# Side-chain swaps in a minibinder against a CheW-like protein

The target is a CheW-like domain-containing protein from a Deltaproteobacteria bacterium.

Target sequence: MGLAEGLSYTMHLEVYLQAAVVRGVLATNQERLSNFLIVRQGEEVFSIKDATLESFNRKPVSVGADEYLIYMQEVFLIADLGSEGGTRQSGIDSLYVKKDRSKALFSVGPYLLQGNVHLLPGSPLHGLLMEKSQFIPVTEAMLVDRQDVGPRTYLVNRAKIGFMTAIGDGLIEF

Starting binder sequence: MEFESEDGFKLIELPENVGFFSTPYLEDGSPFDKEFLAIKDGQVYLGYYSEKEKTIYVYYDDYEYIELIKKVKLN

Here is the predicted structure of the unmutated complex.
Amino acid sequence: MGLAEGLSYTMHLEVYLQAAVVRGVLATNQERLSNFLIVRQGEEVFSIKDATLESFNRKPVSVGADEYLIYMQEVFLIADLGSEGGTRQSGIDSLYVKKDRSKALFSVGPYLLQGNVHLLPGSPLHGLLMEKSQFIPVTEAMLVDRQDVGPRTYLVNRAKIGFMTAIGDGLIEF
Amino acid sequence: MEFESEDGFKLIELPENVGFFSTPYLEDGSPFDKEFLAIKDGQVYLGYYSEKEKTIYVYYDDYEYIELIKKVKLN
């Protein structure tokens, strides 16, 4: 079917790789980045437009090319910086269930991330690691080494997690 | 497997190794039997099939909540 079905969204993101971050945009018919990633599970590559590269060992690079190709298997984290686009149409009366929020610390390759994970009521925290989705959403999250950046939502590549642990309100500020 | 509901949801059985962020349960605590992508107007929703009820529950799964959008009864 053609690409003209539904509303079009522009998403802003940062993709965290082993030694670099790629910042840019992508266009999709999905209203959320997480859903974009679900429909692309099994894909090897996705494209980021209007992109800049920040290398941890090099000066940031902005090339004239319109896109960077990102190998999905090389991604540790994706920062969801928000989207622009259409509006979700409300359905008929619906049942709304607020997820239980837990604060957790993740080791994800070279990154340490703390933030809120969300589980359906009654689910234990370790159940989060048993779900089949490629990415885990972590909200109001902070990277330990980038405390000058305010809280964001990060999508964590489940396959790259070294550890995850629950943390209390007394977590040491970084 | 793929079909379309009278409410306009295109329902596609999920491949092995593809899943959603959350796994809801039926009201009595029992699990759903099968998972689908539920697509309407290009948007992806989470479909969970109950053989017992012959029904697919269609959810919108946000980071912080889950919302039951529709129940699609199968014949």

All structures and binding outcomes here come from computation rather than measurement.

## Round 1: Glu13 to Pro, Tyr63 to Leu, Glu67 to His

Binder Glu13 has no lasting target contact. Tyr63 hydrogen-bonds to target Asp80 and lies against Ser34, Pro137, Thr139, Thr153 and Leu155, while binder Glu67 bonds to target Arg88 and Ser94. Does predicted binding rise after these swaps?

Prediction: Yes, it rises sharply, and all three enter the running best. Leu63 touches target Pro137 and hydrogen-bonds through its backbone to Lys99. Binder His67 meets target Ile92 and Tyr96, while Pro13 stays off the interface. No single swap can be credited.

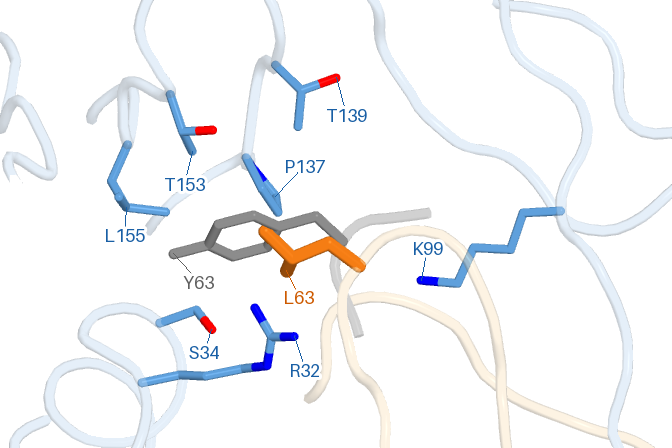
Binder Tyr63 to Leu, with the old side chain gray, the new one orange and target residues, including Lys99 and Pro137, blue. The close-ups each come from a single predicted structure, whose polar contacts are dashed; only those that persist from model to model count as bonds in the text.

## Round 2: Phe21 to Val

The binder's loop residue Phe21 nestles among target Ser34, Ile38, Ser133, Phe135 and Pro137. Would valine disrupt modelled binding?

Prediction: Yes, severely, so Phe21 stays. Val21 reaches only target Pro137, and is probably too small to fill this largely hydrophobic pocket.

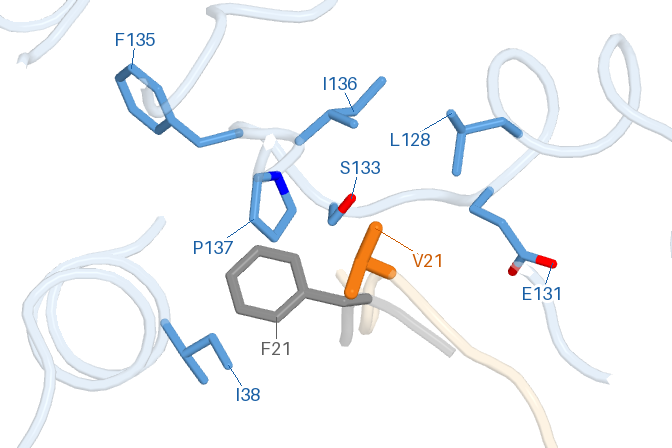
Binder Phe21 to Val, near target Ile38, Phe135 and Pro137.

## Round 3: Ile66 to Leu

Ile66, on a binder strand, pairs backbones with target Val97 and touches Lys99 and Leu120. Is a gain, a loss or no change expected from leucine?

Prediction: A gain, and Leu66 joins the running best. It retains the contacts with target Val97 and Leu120 but adds none, so contacts alone do not explain the improvement.

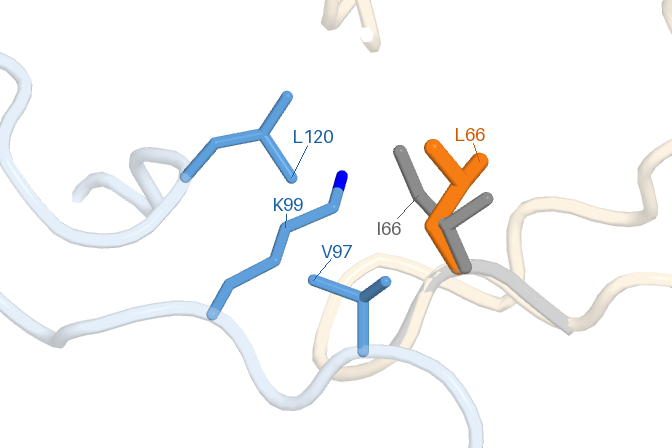
Binder Ile66 to Leu, with target Val97, Lys99 and Leu120.

## Round 4: Tyr65 to His, His67 to Thr

In the running best, Tyr65 rests on target Lys98, and His67 now hydrogen-bonds to the backbone of target Gly91. If we make both swaps, do we lose predicted affinity?

Prediction: No, it is about the same, and neither swap is adopted. His65 touches target Tyr96 and Lys98, and Thr67 touches target Ser94 and Tyr96. These strand positions seem to tolerate smaller polar side chains.

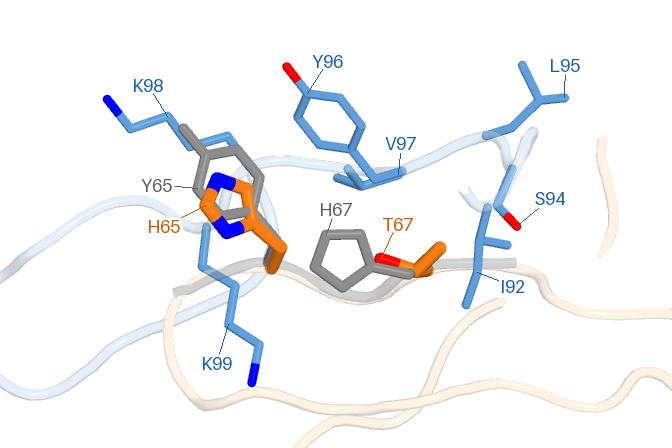
Binder Tyr65 to His and His67 to Thr, along target Ser94, Tyr96 and Lys98.

## Round 5: Thr23 to Arg, Tyr45 to His

Binder Thr23 hydrogen-bonds to target Glu131 through both backbone and side chain, and Tyr45 bonds to target Gln89. Which tag fits this variant's computed binding: better, worse or tie?

Prediction: Worse, by a wide margin, and both swaps are dropped. Arg23 forms a salt bridge with target Glu131, and His45 still bonds to target Gln89. However, binder Phe21 leaves target Ser34, Ile38 and Ser133, suggesting that its loop is displaced.

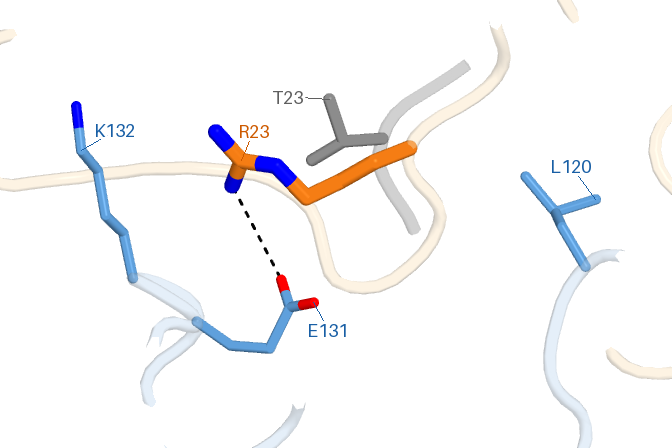
Binder Thr23 to Arg, beside target Leu120, Glu131 and Lys132.

## Round 6: Thr23 to Ser, Asp62 to Glu, Glu64 to Pro

Binder Thr23 bonds to target Glu131, and Asp62 grazes target Arg32. Binder Glu64 pairs backbones with target Lys99, salt-bridges Arg101 and touches His118. Hypothetically, would these swaps make modelled binding worse or better?

Prediction: Much worse, and the running best stands. No reliable bound arrangement emerges. Proline lacks a backbone amide hydrogen and may break the pairing with target Lys99, though its effect is not isolated.

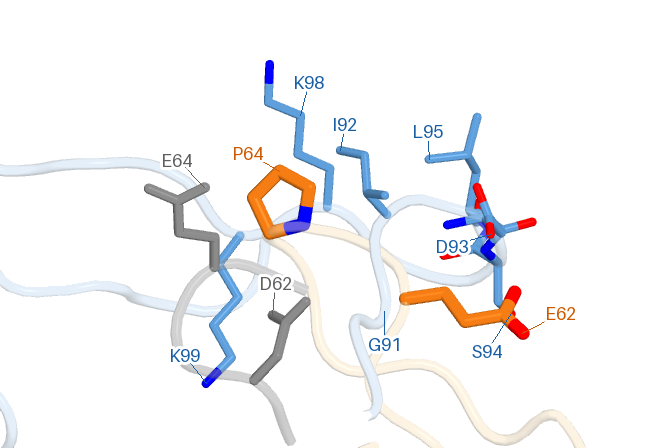
Binder Glu64 to Pro and Asp62 to Glu, overlaid on the earlier design's pose, with target Leu95, Lys98 and Lys99.

## Round 7: Phe21 to Ile, Leu63 to Met, Glu64 to Lys

Binder Phe21 fills its pocket, Leu63 touches target Pro137 and Thr139, and Glu64 salt-bridges target Arg101. Does predicted binding rise after these swaps?

Prediction: No, it falls, and none is kept. Ile21 retains only target Ile38 and Pro137, Met63 reaches target Ser34 and Thr153, and Lys64 keeps its backbone pairing but loses the salt bridge. A less filled pocket and the reversed charge may both contribute.

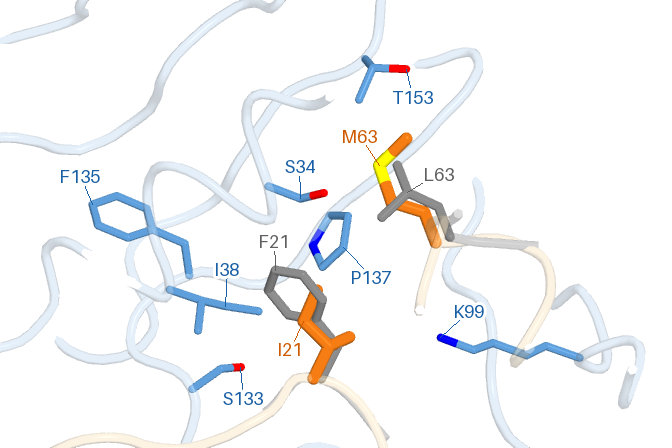
Binder Phe21 to Ile and Leu63 to Met, near target Ser34, Ile38 and Pro137.

## Round 8: Val18 to Gln, His67 to Leu

Binder Val18 leans on target Gln41, and His67 bonds to the backbone of target Gly91. Would these swaps disrupt computed binding?

Prediction: Yes, badly, so both are discarded. Gln18 still touches target Gln41. Leu67 meets target Tyr96 without the old hydrogen bond, and binder Glu64 loses its bridge to target Arg101. These polar losses may matter, but either swap could be responsible.

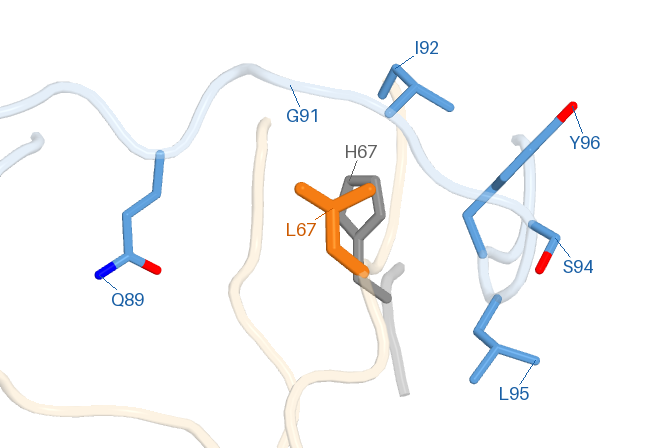
Binder His67 to Leu, near target Gly91 and Tyr96.

## Round 9: Phe21 to Tyr

The ring of binder Phe21 sits between the target's helix at Ser34 and Ile38 and its strand residues Phe135 and Pro137. Should we expect a gain, a loss or no change from tyrosine?

Prediction: Essentially no change, and the running best stands. Tyr21 keeps the pocket contacts, hydrogen-bonds to the backbone of target Ser34 and reaches Leu155. The new bond may only repay the cost of burying a hydroxyl.

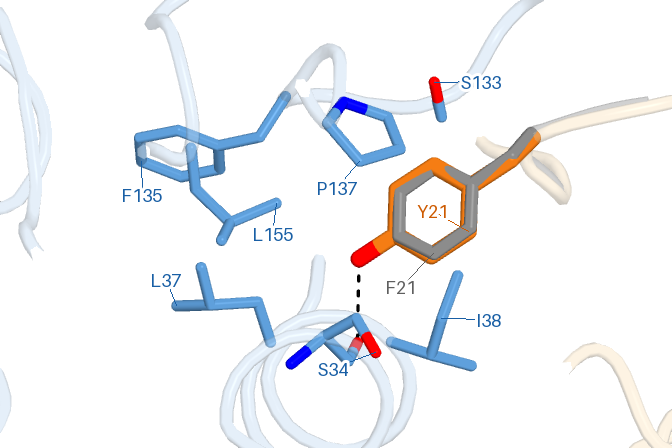
Binder Phe21 to Tyr, among target Ser34, Phe135 and Leu155.

## Round 10: Phe20 to Glu, Ser22 to Gln

Binder Phe20 covers target Ile38, while Ser22 bonds to target Lys99 and touches Leu120. If we make these loop swaps, do we lose predicted affinity?

Prediction: Yes, it falls steeply, and neither is kept. Glu20 finds no stable partner, Gln22 turns to target Leu119, Ser123 and Glu131, and the loop lets go of target Gln41. A charge beside hydrophobic surface, a longer side chain at 22, or both may unseat the loop.

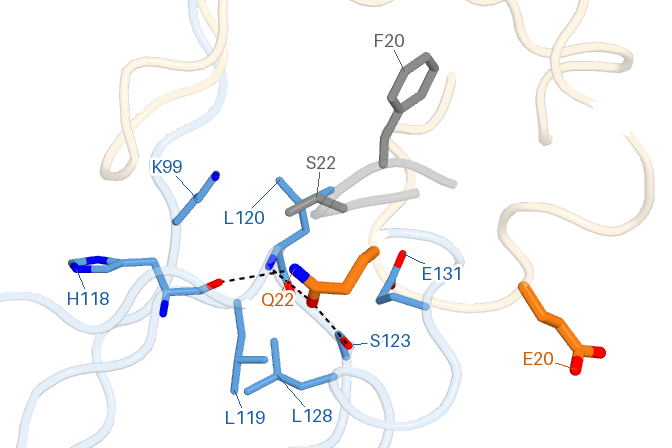
Binder Ser22 to Gln and Phe20 to Glu, with target Leu119, Ser123 and Glu131.

## Round 11: Gln43 to Val, Tyr45 to Lys, Glu64 to Asp

Binder Gln43 hydrogen-bonds to target Gln30 and Glu31, Tyr45 bonds to target Gln89, and Glu64 engages target Lys99, Arg101 and His118. Is the modelled variant better, worse or a tie?

Prediction: Far worse, so the running best is unchanged. Asp64 keeps those partners, but Val43 and Lys45 only brush the target. Their lost hydrogen bonds are a plausible cause.

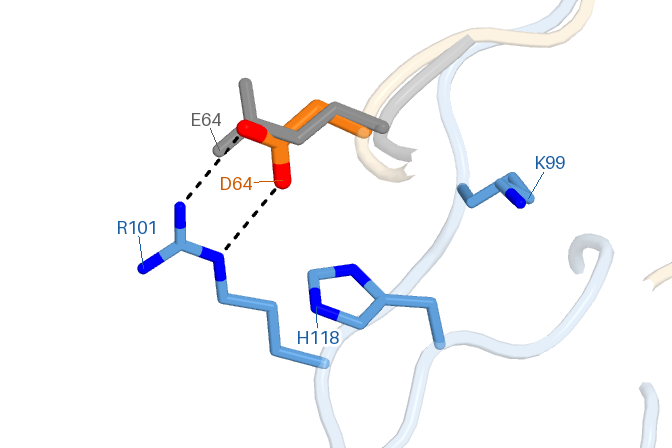
Binder Glu64 to Asp, with target Lys99, Arg101 and His118.

## Round 12: Tyr60 to Met, Tyr65 to Lys

Binder Tyr60 hydrogen-bonds to target Glu31 and Asn35, and Tyr65 lies against target Lys98. Would these swaps make predicted binding worse or better?

Prediction: Much worse, and both are dropped. The binder cannot be placed with confidence, so any explanation is tentative. Methionine cannot replace the hydroxyl's bonds, and Lys65 may repel target Lys98.

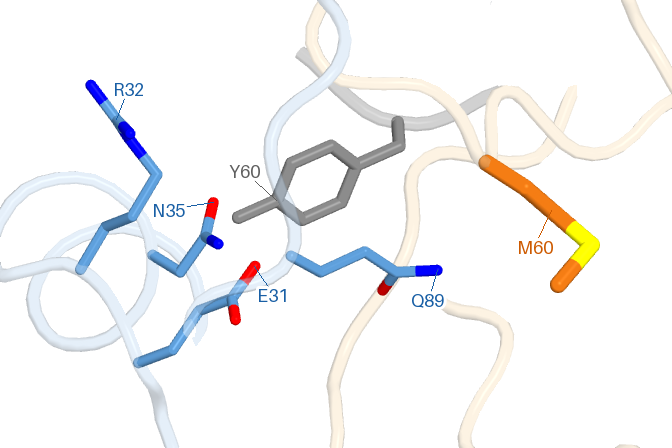
Binder Tyr60 to Met, overlaid on the earlier design's pose, near target Glu31 and Asn35.

## Round 13: Glu64 to Asp, Leu66 to Ile, His67 to Phe

Binder Glu64 salt-bridges target Arg101, Leu66 touches target Leu120, and His67 bonds to target Gly91. Does computed binding rise after these swaps?

Prediction: No, it falls, and none is adopted. Asp64 keeps the bridge, Ile66 trades target Leu120 for Lys99, and Phe67 rests on target Ser94. Undoing round 3 probably contributes.

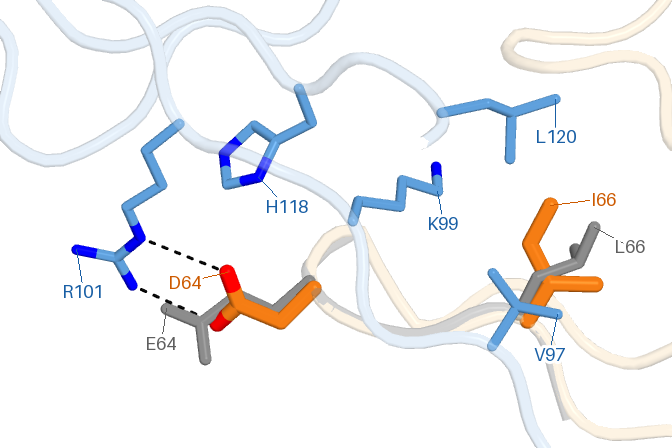
Binder Glu64 to Asp and Leu66 to Ile, near target Lys99, Arg101 and Leu120.

## Round 14: Leu63 to Phe

The binder's loop residue Leu63 touches target Pro137 and Thr139, and its backbone bonds to Lys99. Would phenylalanine disrupt predicted binding?

Prediction: Yes, it weakens, so Leu63 stays. Phe63 adds target Ser34 to those contacts, but binder Gln43 loses target Gln30. The bulkier ring may shift how the binder sits.

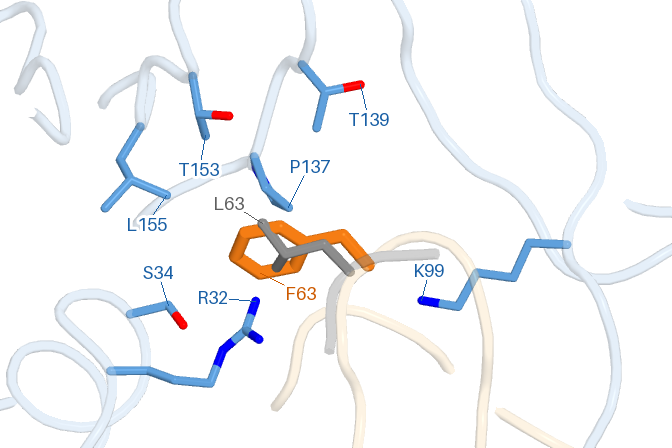
Binder Leu63 to Phe, near target Ser34, Pro137 and Thr139.

## Round 15: Tyr65 to Phe

Binder Tyr65 lies along target Lys98. Does removing its hydroxyl bring a modelled gain, a loss or no change?

Prediction: No real change, and Tyr65 stays. Phe65 touches target Tyr96 and Lys98, and the hydroxyl appears dispensable.

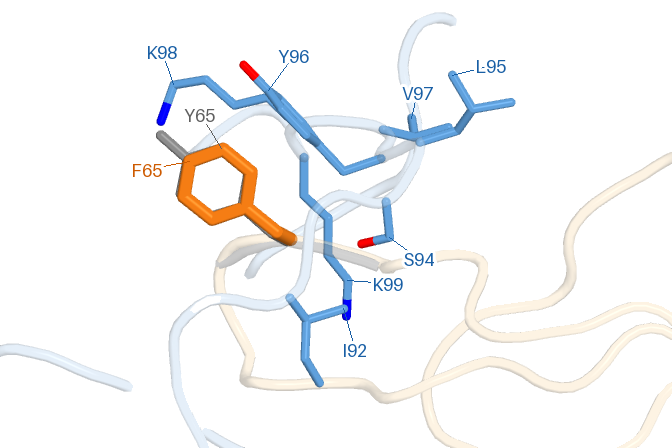
Binder Tyr65 to Phe, beside target Tyr96 and Lys98.

## Round 16: Phe21 to Tyr, Leu46 to Met

Binder Phe21 occupies the pocket by target Ser34 and Phe135, while the binder's strand residue Leu46 has no persistent target contact. If we make both swaps, do we lose predicted affinity?

Prediction: No, we gain it, and both join the running best. Tyr21 again bonds to the backbone of target Ser34, and Met46 just grazes target Asn35. Since Tyr21 alone ties, Met46 seems to help, by itself or together with the tyrosine, though its faint contact does not explain how.

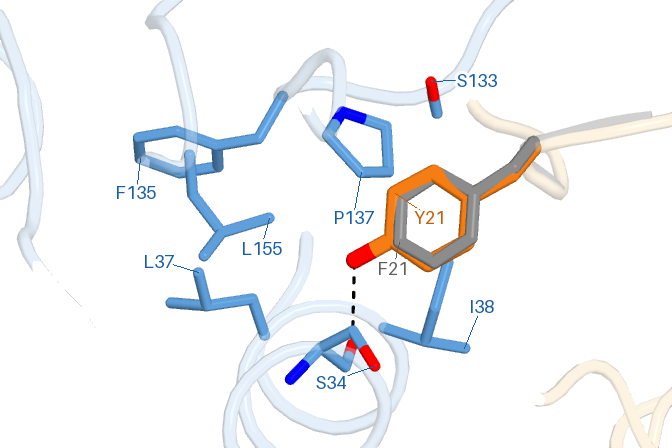
Binder Phe21 to Tyr, among target Ser34, Ile38 and Pro137.

## Round 17: Val44 to His

Val44, on a binder strand, fits against target Gln30, Asn35 and Val39, with a backbone bond to Gln30. Does histidine earn a predicted tag of better, worse or tie?

Prediction: Worse by far, so Val44 stays. His44 keeps target Gln30 and Val39 but loses Asn35, and binder Gln43 loses its hydrogen bonds. The larger, polar ring probably fits poorly here.

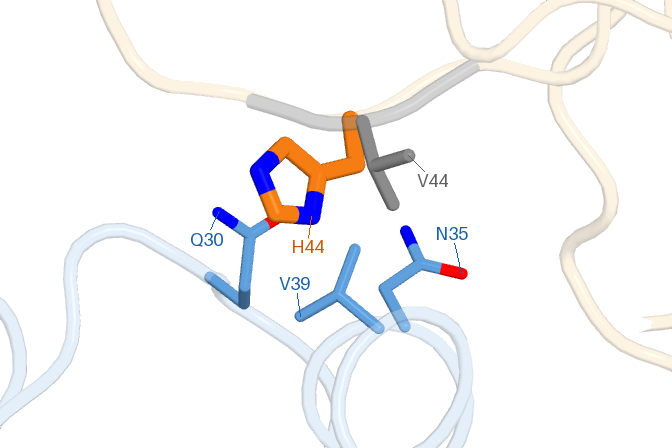
Binder Val44 to His, against target Gln30, Asn35 and Val39.

## Round 18: Asp61 to Ser

Binder Asp61 forms a salt bridge with target Lys99. Hypothetically, would serine make computed binding worse or better?

Prediction: Much worse, and Asp61 stays. Ser61 offers target Lys99 only a neutral hydrogen bond, and binder Tyr21 moves from target Ser34 toward His118 and Leu128. The charge pair likely helps keep the interface aligned.

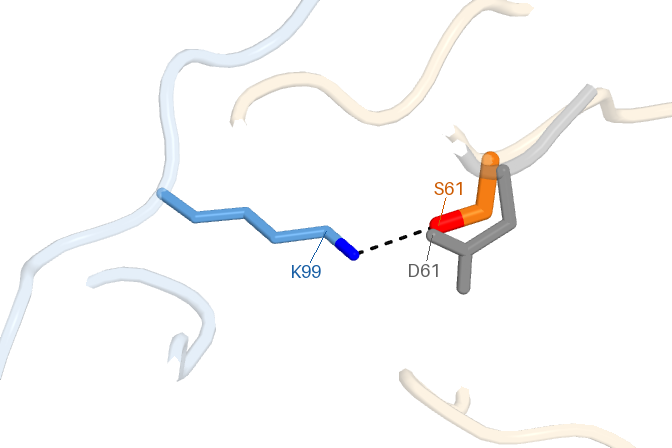
Binder Asp61 to Ser, with target Lys99.

## The overall best design

The round 16 design is predicted to bind far better than the start, with a confidently modelled interface. It carries Pro13, Tyr21, Met46, Leu63, Leu66 and His67.

Final sequence: MEFESEDGFKLIPLPENVGFYSTPYLEDGSPFDKEFLAIKDGQVYMGYYSEKEKTIYVYYDDLEYLHLIKKVKLN

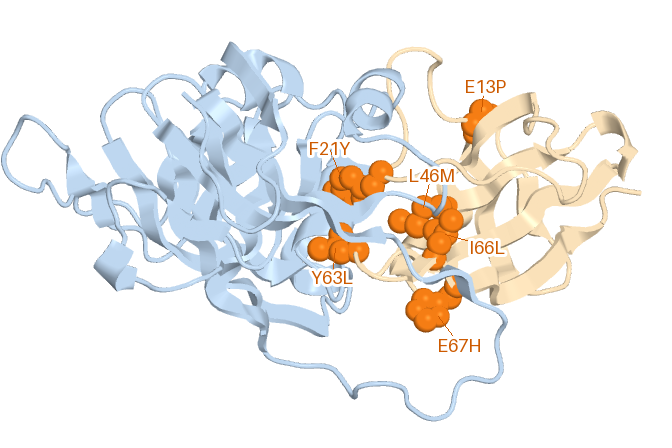
The whole final complex, with the target pale blue, the binder pale orange and side chains that differ from the start as orange spheres.

## What this target wants from a binder

The predictions favor a binder whose residues 64, 66 and 68 pair backbones with target Lys99, Val97 and Leu95. Around that pairing, they prefer leucine over isoleucine at binder position 66, leucine over an aromatic ring at 63, and a negative charge at 61 facing target Lys99. Binder position 65 is more forgiving, accepting tyrosine, phenylalanine or, alongside Thr67, histidine.

They also favor an aromatic ring at binder position 21 for the pocket lined by target Ile38, Phe135 and Pro137, a compact valine at 44, and methionine at 46 in company with Tyr21. Evidence from combined swaps, which is less certain, supports keeping the binder's hydrophobic Phe20, acidic Glu64 and hydrogen-bonding Ser22, Thr23, Gln43 and Tyr60.

The models argue against shrinking position 21, putting rings at 44 or 63, neutralizing 61 and, more tentatively, placing proline at 64. An added local contact can come with weaker predicted binding when contacts elsewhere are lost.